# Side-chain changes in a nanobody against a YceI-like protein

The target is a lipid/polyisoprenoid-binding YceI-like domain-containing protein from Halomonadaceae.

Target sequence: MKKQGWAALMIAGLLPLSVHASSIEGTLEGETYEWFVLNGGQDSSAAYVETGEQMDITIMGFIDPDSRDAREALSMHLRIEDGELVDAQVIQLISSAATPPFYTSEGGSVDVSISHFEQQGRLLHIAGHIQGSMALQNSMDAVQDPDEEIMINVHFDVEAYRAEF

Starting nanobody, numbered sequentially along the chain: QVQLQESGGGLVQAGGSLRLSCAGSGRTLGDYDNAWFRQAPGKEREFVSSISAWSILNVYRDSVKGRFTIARDNAANAVYLQMNSLKPEDTAVYYCAASRVSTGKSYWGQGTQVTVSS

Every structure and binding outcome here is a prediction, with no experimental measurement behind it.

## Ser55Glu and Ile56Leu

The starting nanobody is the first parent, meaning the best design so far. In its CDR2 loop, Ser55 hydrogen-bonds to target Ser75, and Ile56 rests against target Ile91 and Leu93. The Ser55Glu, Ile56Leu mutant is predicted to be affinity-lowering, so the parent stays. It has no reliable bound model, and neither change can be blamed alone.

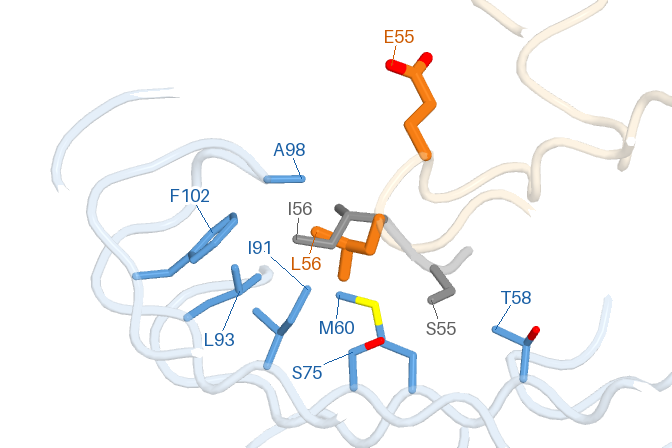
Ser55Glu and Ile56Leu near target Ser75, Ile91 and Leu93, with old side chains gray, new ones orange and target residues blue. Dashes in these pictures mark polar contacts in a single prediction; the text follows the consensus of the predictions, so the two can differ.

## Ser55Arg and Ser106Tyr

Ser55Arg replaces the same partner of target Ser75, while Ser106Tyr enlarges a CDR3 residue lying against target Phe165. This mutant is predicted to bind far less tightly than the parent and is dropped. Its placement is uncertain, and crowding at either site is plausible.

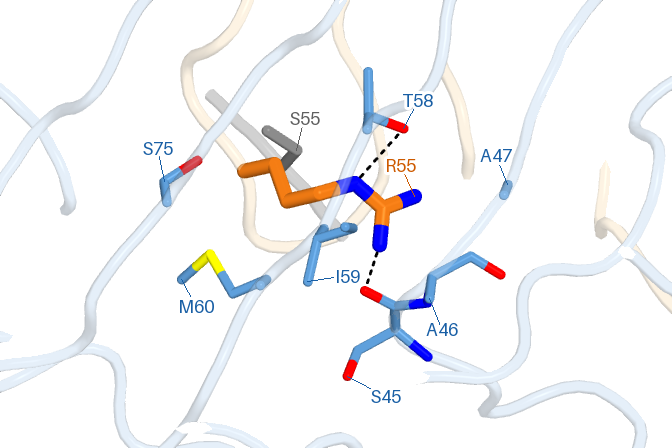
Ser55Arg beside target Thr58, Met60 and Ser75.

## Ser55Gly

Ser55Gly removes the binder side chain that bonds to target Ser75. The modelled hold on the target loosens greatly, and serine stays. No dependable complex emerges, but glycine lacks the hydroxyl and frees the backbone, either of which could unsettle CDR2.

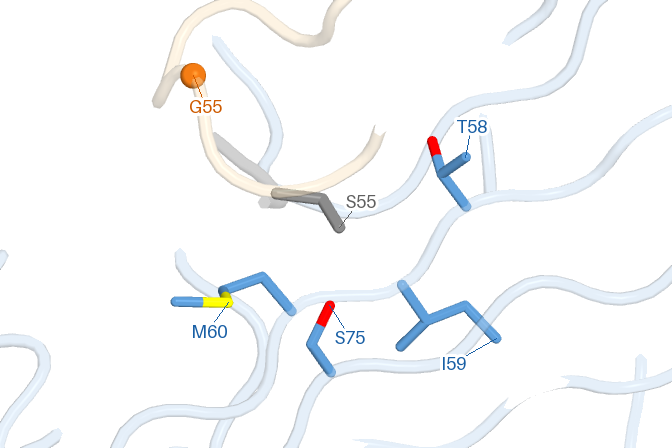
Ser55Gly laid onto the parent's pose, near target Thr58, Met60 and Ser75.

## Ser106Tyr

Ser106Tyr now appears alone, at the binder serine that touches target Phe165. The change severely compromises predicted affinity and is discarded. There is no trustworthy pose to inspect, though a ring may not fit where several binder residues already surround Phe165. This change could account for the earlier double mutant's result, leaving the effect of Ser55Arg unknown.

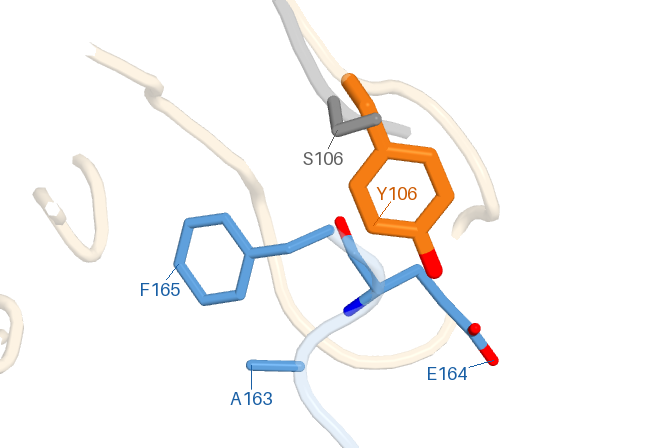
Ser106Tyr laid onto the parent's pose, beside target Ala163, Glu164 and Phe165.

## Ser52Pro

Ser52Pro alters a CDR2 residue that only grazes target Thr58. Against the target, the mutant is predicted to perform better than the parent, and it becomes the new parent. Pro52 now sits against Thr58, although binder Trp54 loses its packing with target Ser44. The proline ring probably fills a small gap and may also steady the loop.

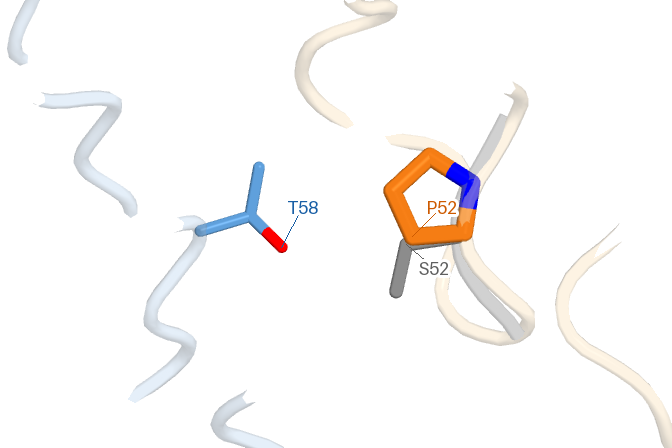
Ser52Pro next to target Thr58.

## Val59Ser

Binder Val59, in CDR2, leans on Asp56 in a target strand. The Val59Ser mutant is computed to be strongly affinity-lowering, so valine remains. Its contacts cannot be read reliably. A hydroxyl might seem a natural partner for aspartate, but the result suggests that valine's shape matters more here.

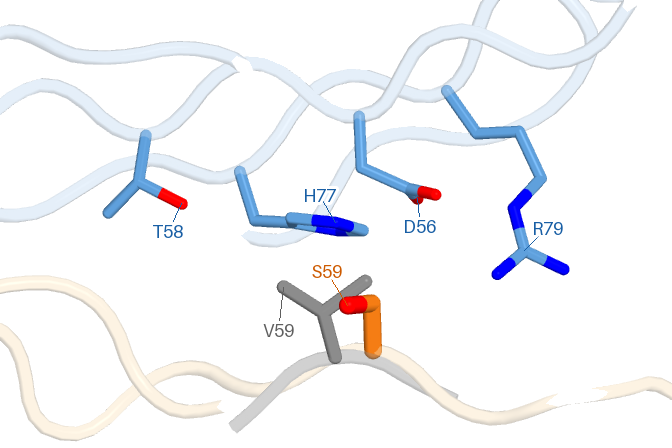
Val59Ser among target Asp56, Thr58, His77 and Arg79.

## Leu57Thr

Leu57Thr shortens a CDR2 side chain that spans target Ser75, Met76, His77, Gln89 and Ile91. The mutant is expected to bind much less tightly than the parent and is set aside. No convincing bound arrangement is found. Threonine is probably too short and polar to cover these strands as leucine does.

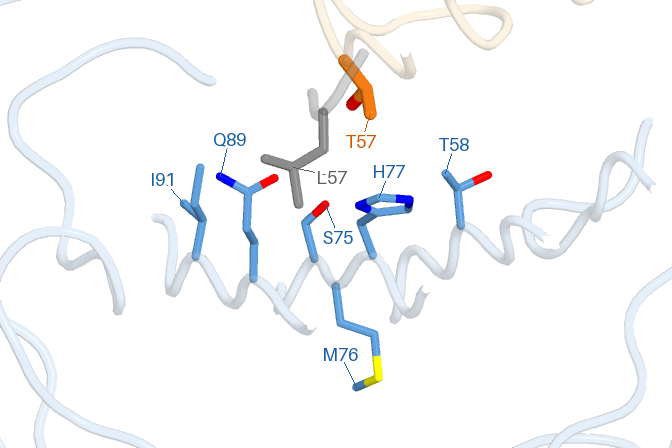
Leu57Thr laid onto the parent's pose, against target Met76, His77, Gln89 and Ile91.

## Asp33Gly and Gly104Thr

Asp33, in CDR1, lightly brushes target Ala47, Ala163 and Phe165, while Gly104, in CDR3, just reaches target Arg122 and Glu164. With Asp33Gly and Gly104Thr, the predicted hold loosens, and neither is kept.

Thr104 packs against Arg122 and Glu164, but Gly33 only skims Phe165, and binder Trp54 loses target Leu38. Added contact at one site evidently need not improve the whole, though the two changes cannot be separated here.

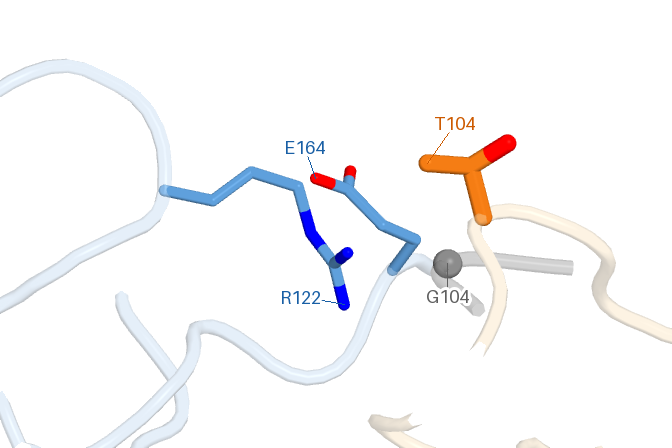
Gly104Thr beside target Arg122 and Glu164.

## Trp54Tyr

Binder Trp54, in CDR2, lies against target Leu38, Ser45, Phe62 and Arg68. Trp54Tyr boosts predicted affinity and is carried forward with Pro52. Tyrosine keeps Leu38, Ser45 and Phe62, trades Arg68 for Ser44, and hydrogen-bonds to target Asp43. Its smaller ring may sit more comfortably where this polar loop meets hydrophobic residues.

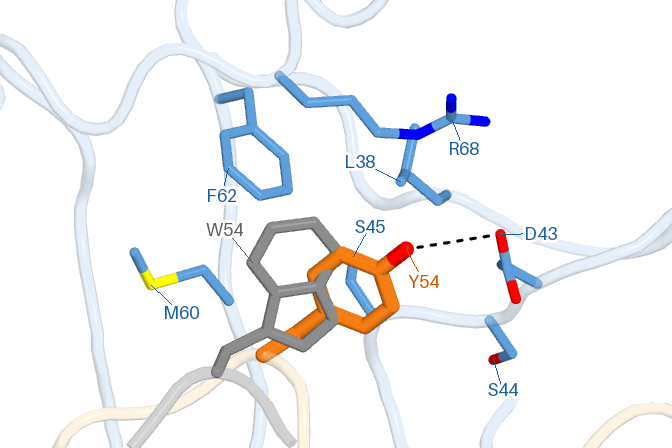
Trp54Tyr among target Leu38, Asp43, Ser44, Phe62 and Arg68.

## Tyr54Phe and Lys105Leu

Tyr54Phe removes the hydroxyl that bonds to target Asp43, and Lys105Leu replaces a CDR3 residue in faint contact with target Glu164. In the prediction, the mutant performs on par with the parent, which is retained.

Phe54 packs against target Asp43, Ser44, Ser45, Phe62 and Arg68, while Leu105 stays peripheral. The hydrogen bond therefore seems dispensable when the ring remains, unless Lys105Leu masks its loss.

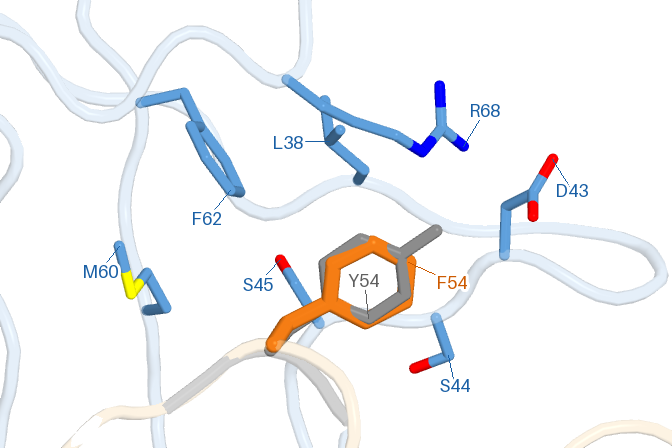
Tyr54Phe near target Asp43, Ser45, Phe62 and Arg68.

## Leu57Tyr

Leu57Tyr puts a ring in place of the binder leucine covering the target strands around His77 and Ile91. The mutant is modelled as affinity-lowering, and leucine stays.

Tyr57 keeps most of the packing and hydrogen-bonds to the backbone of target Val90, but loses target Ser75. Binder Ile56 also loses target Leu93, binder Tyr60 loses its backbone bond to target Arg79, and binder Lys65 nears that like-charged arginine. The larger ring seems to fit only by disturbing its neighbors.

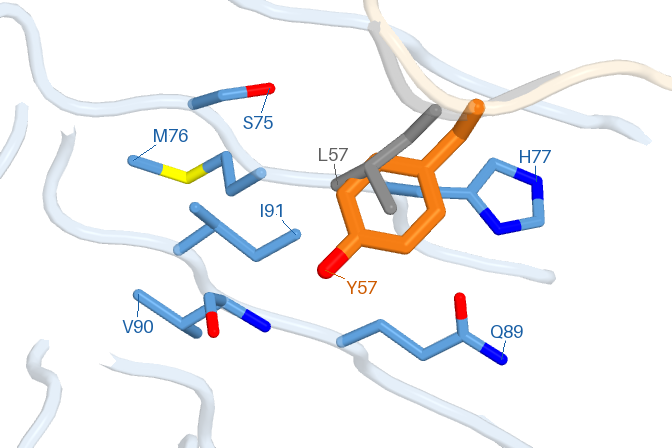
Leu57Tyr against target His77, Gln89, Val90 and Ile91.

## Tyr54Ile

Binder Tyr54 touches target Leu38, Ser44, Ser45 and Phe62 and bonds to Asp43. The Tyr54Ile mutant is predicted to bind less tightly than the parent and is not kept.

Ile54 meets target Asp43, Ser45, Phe62 and Arg68 without a hydrogen bond. CDR3 contacts also rearrange around target Gln42, and binder Val101 loses target Ala47. A branched side chain with neither a flat face nor a polar group probably suits this site poorly.

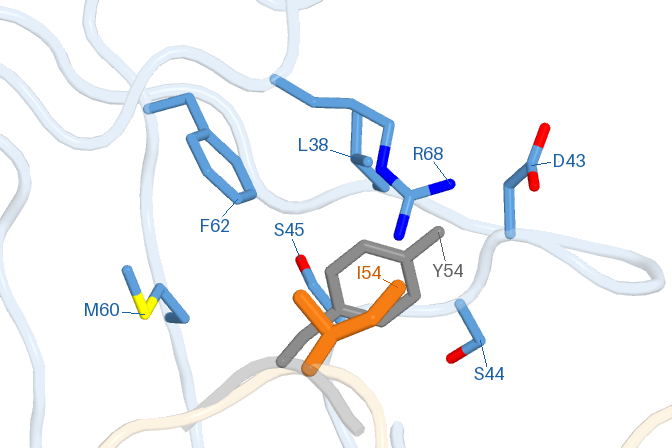
Tyr54Ile among target Asp43, Ser45, Phe62 and Arg68.

## Val59Gln

Val59Gln lengthens the binder residue resting on target Asp56. The computed hold loosens sharply, so the parent stands. The mutant cannot be placed with confidence. Since both serine and glutamine fare badly, this position likely needs valine's compact, nonpolar bulk.

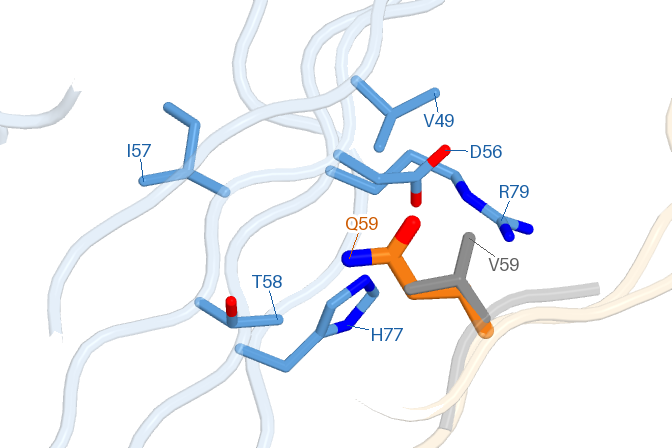
Val59Gln near target Asp56, Thr58, His77 and Arg79.

## Tyr54His and Ser99Gly

Tyr54His changes the binder ring beside target Asp43 and Phe62. Ser99Gly removes a CDR3 side chain that bonds to the backbone of target Glu164 and touches Phe165. Together they severely compromise predicted affinity and are dropped. Without a credible pose, or either change tested alone, the cause stays unresolved.

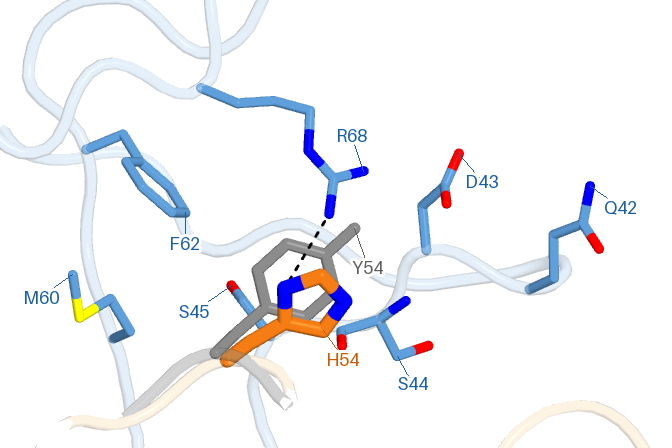
Tyr54His beside target Asp43, Phe62 and Arg68.

## Asp33Val and Ile56Val

Binder Asp33 makes only glancing contact with target Ala47, Ala163 and Phe165, while binder Ile56 meets target Ile91, Leu93 and Phe102. The Asp33Val, Ile56Val mutant is predicted to outperform the parent, and both changes go forward.

Val33 packs against Ala163 and Phe165, and Val56 keeps Ile91 and Leu93 while giving up Phe102. Binder Tyr54 gains packing and a hydrogen bond with target Arg68, and binder Ser99 reaches Ala163. Swapping a charge for nonpolar surface beside Phe165 is a plausible benefit, but neither change can be credited alone.

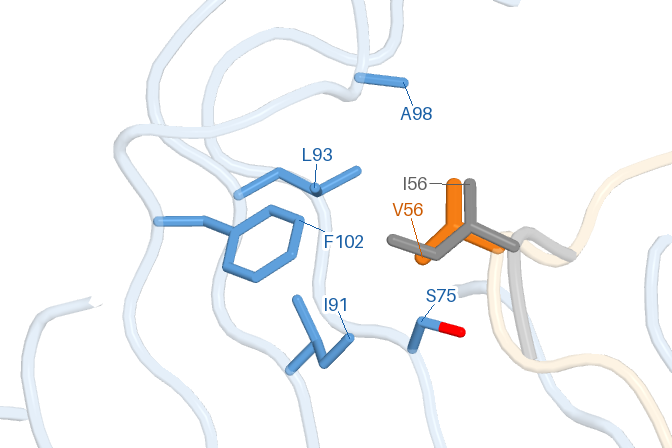
Ile56Val near target Ile91, Leu93 and Phe102.

## Tyr54Asn

In this parent, Tyr54 contacts target Asp43, Ser44, Ser45, Met60 and Phe62, and both touches and hydrogen-bonds to Arg68. Tyr54Asn is predicted to be affinity-preserving, and the parent stays. Asn54 retains only the Phe62 packing and the Arg68 bond. A well-placed polar group may suffice here, though the contacts do not explain why so much packing can be spared.

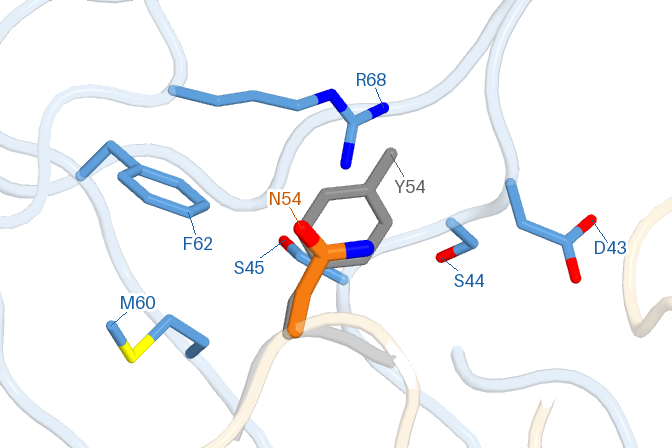
Tyr54Asn among target Asp43, Met60, Phe62 and Arg68.

## Ser55Leu

Ser55Leu exchanges the binder hydroxyl bonded to target Ser75 for a larger, hydrophobic group. The mutant is expected to bind less tightly than the parent, so serine remains. Leu55 packs against target Thr58, Ile59 and Met60, but the hydrogen bond disappears and binder Val56 loses target Leu93. Taken with the glycine result, this suggests a need for a small hydrogen-bonding side chain.

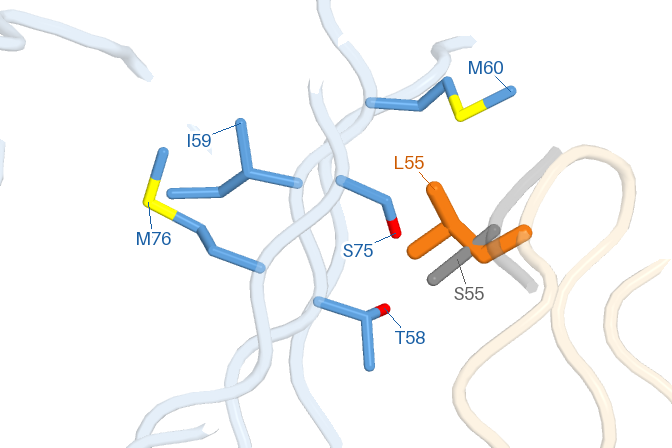
Ser55Leu beside target Thr58, Ile59, Met60 and Ser75.

## Ala53Lys

Binder Ala53, in CDR2, has no consistent contact with the target. With Ala53Lys, the predicted hold tightens, and the change is kept. Lys53 forms a salt bridge with target Asp43 and hydrogen-bonds to the backbone of target Gln42. Binder Ser102 gains a bond to Gln42, while binder Val101 loses target Ala47. Lysine probably helps by reaching an acidic loop that alanine cannot.

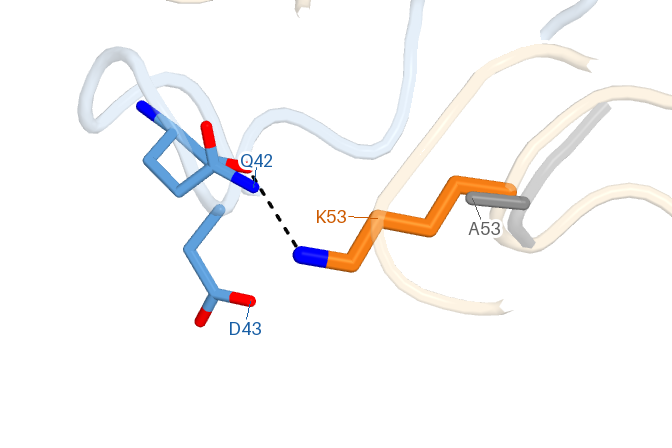
Ala53Lys beside target Gln42 and Asp43.

## What the target wants from a binder

The best design carries Asp33Val, Ser52Pro, Ala53Lys, Trp54Tyr and Ile56Val. It is predicted to bind far better than the starting nanobody, with a confidently modelled interface.

Final sequence: QVQLQESGGGLVQAGGSLRLSCAGSGRTLGDYVNAWFRQAPGKEREFVSSIPKYSVLNVYRDSVKGRFTIARDNAANAVYLQMNSLKPEDTAVYYCAASRVSTGKSYWGQGTQVTVSS

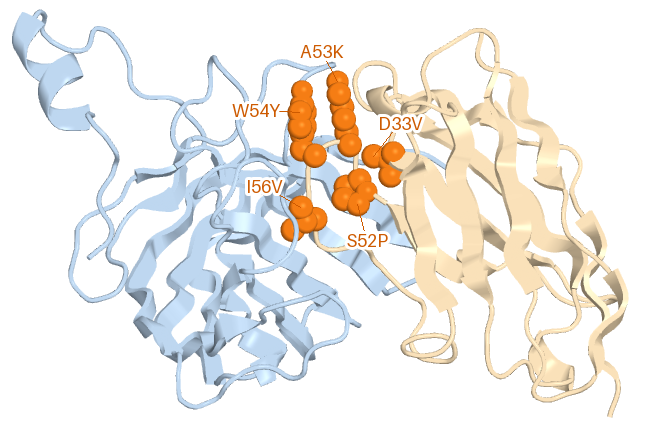
The final complex, with the target pale blue, the binder pale orange and side chains that differ from the start as orange spheres.

Along the target's strands, the predictions favor a closely fitted CDR2. They prefer binder Pro52 against target Thr58, Ser55 bonded to target Ser75, Leu57 across target His77 and Ile91, and Val59 on target Asp56. An aliphatic residue at binder position 56 covers target Ile91 and Leu93. Framework residues Asp62 and Lys65 add salt bridges to target Arg79 and Asp87, respectively, though neither is tested.

Near the target's Gln42 and Asp43 loop, the predictions favor a long, positive side chain at binder position 53. Position 54 is more permissive: tyrosine beats tryptophan and isoleucine, while asparagine roughly matches it, as does phenylalanine paired with Lys105Leu.

Around the target's terminal Phe165, the favored design offers a largely nonpolar cradle of binder Val33, Ala35, Phe37, Ala97 and Trp108, completed by the small Ser99 and Ser106.

The predictions argue against tyrosine at binder position 106, glycine or leucine at 55, threonine or tyrosine at 57, and polar replacements at 59. They also caution against buying a new contact at the cost of those its neighbors already make.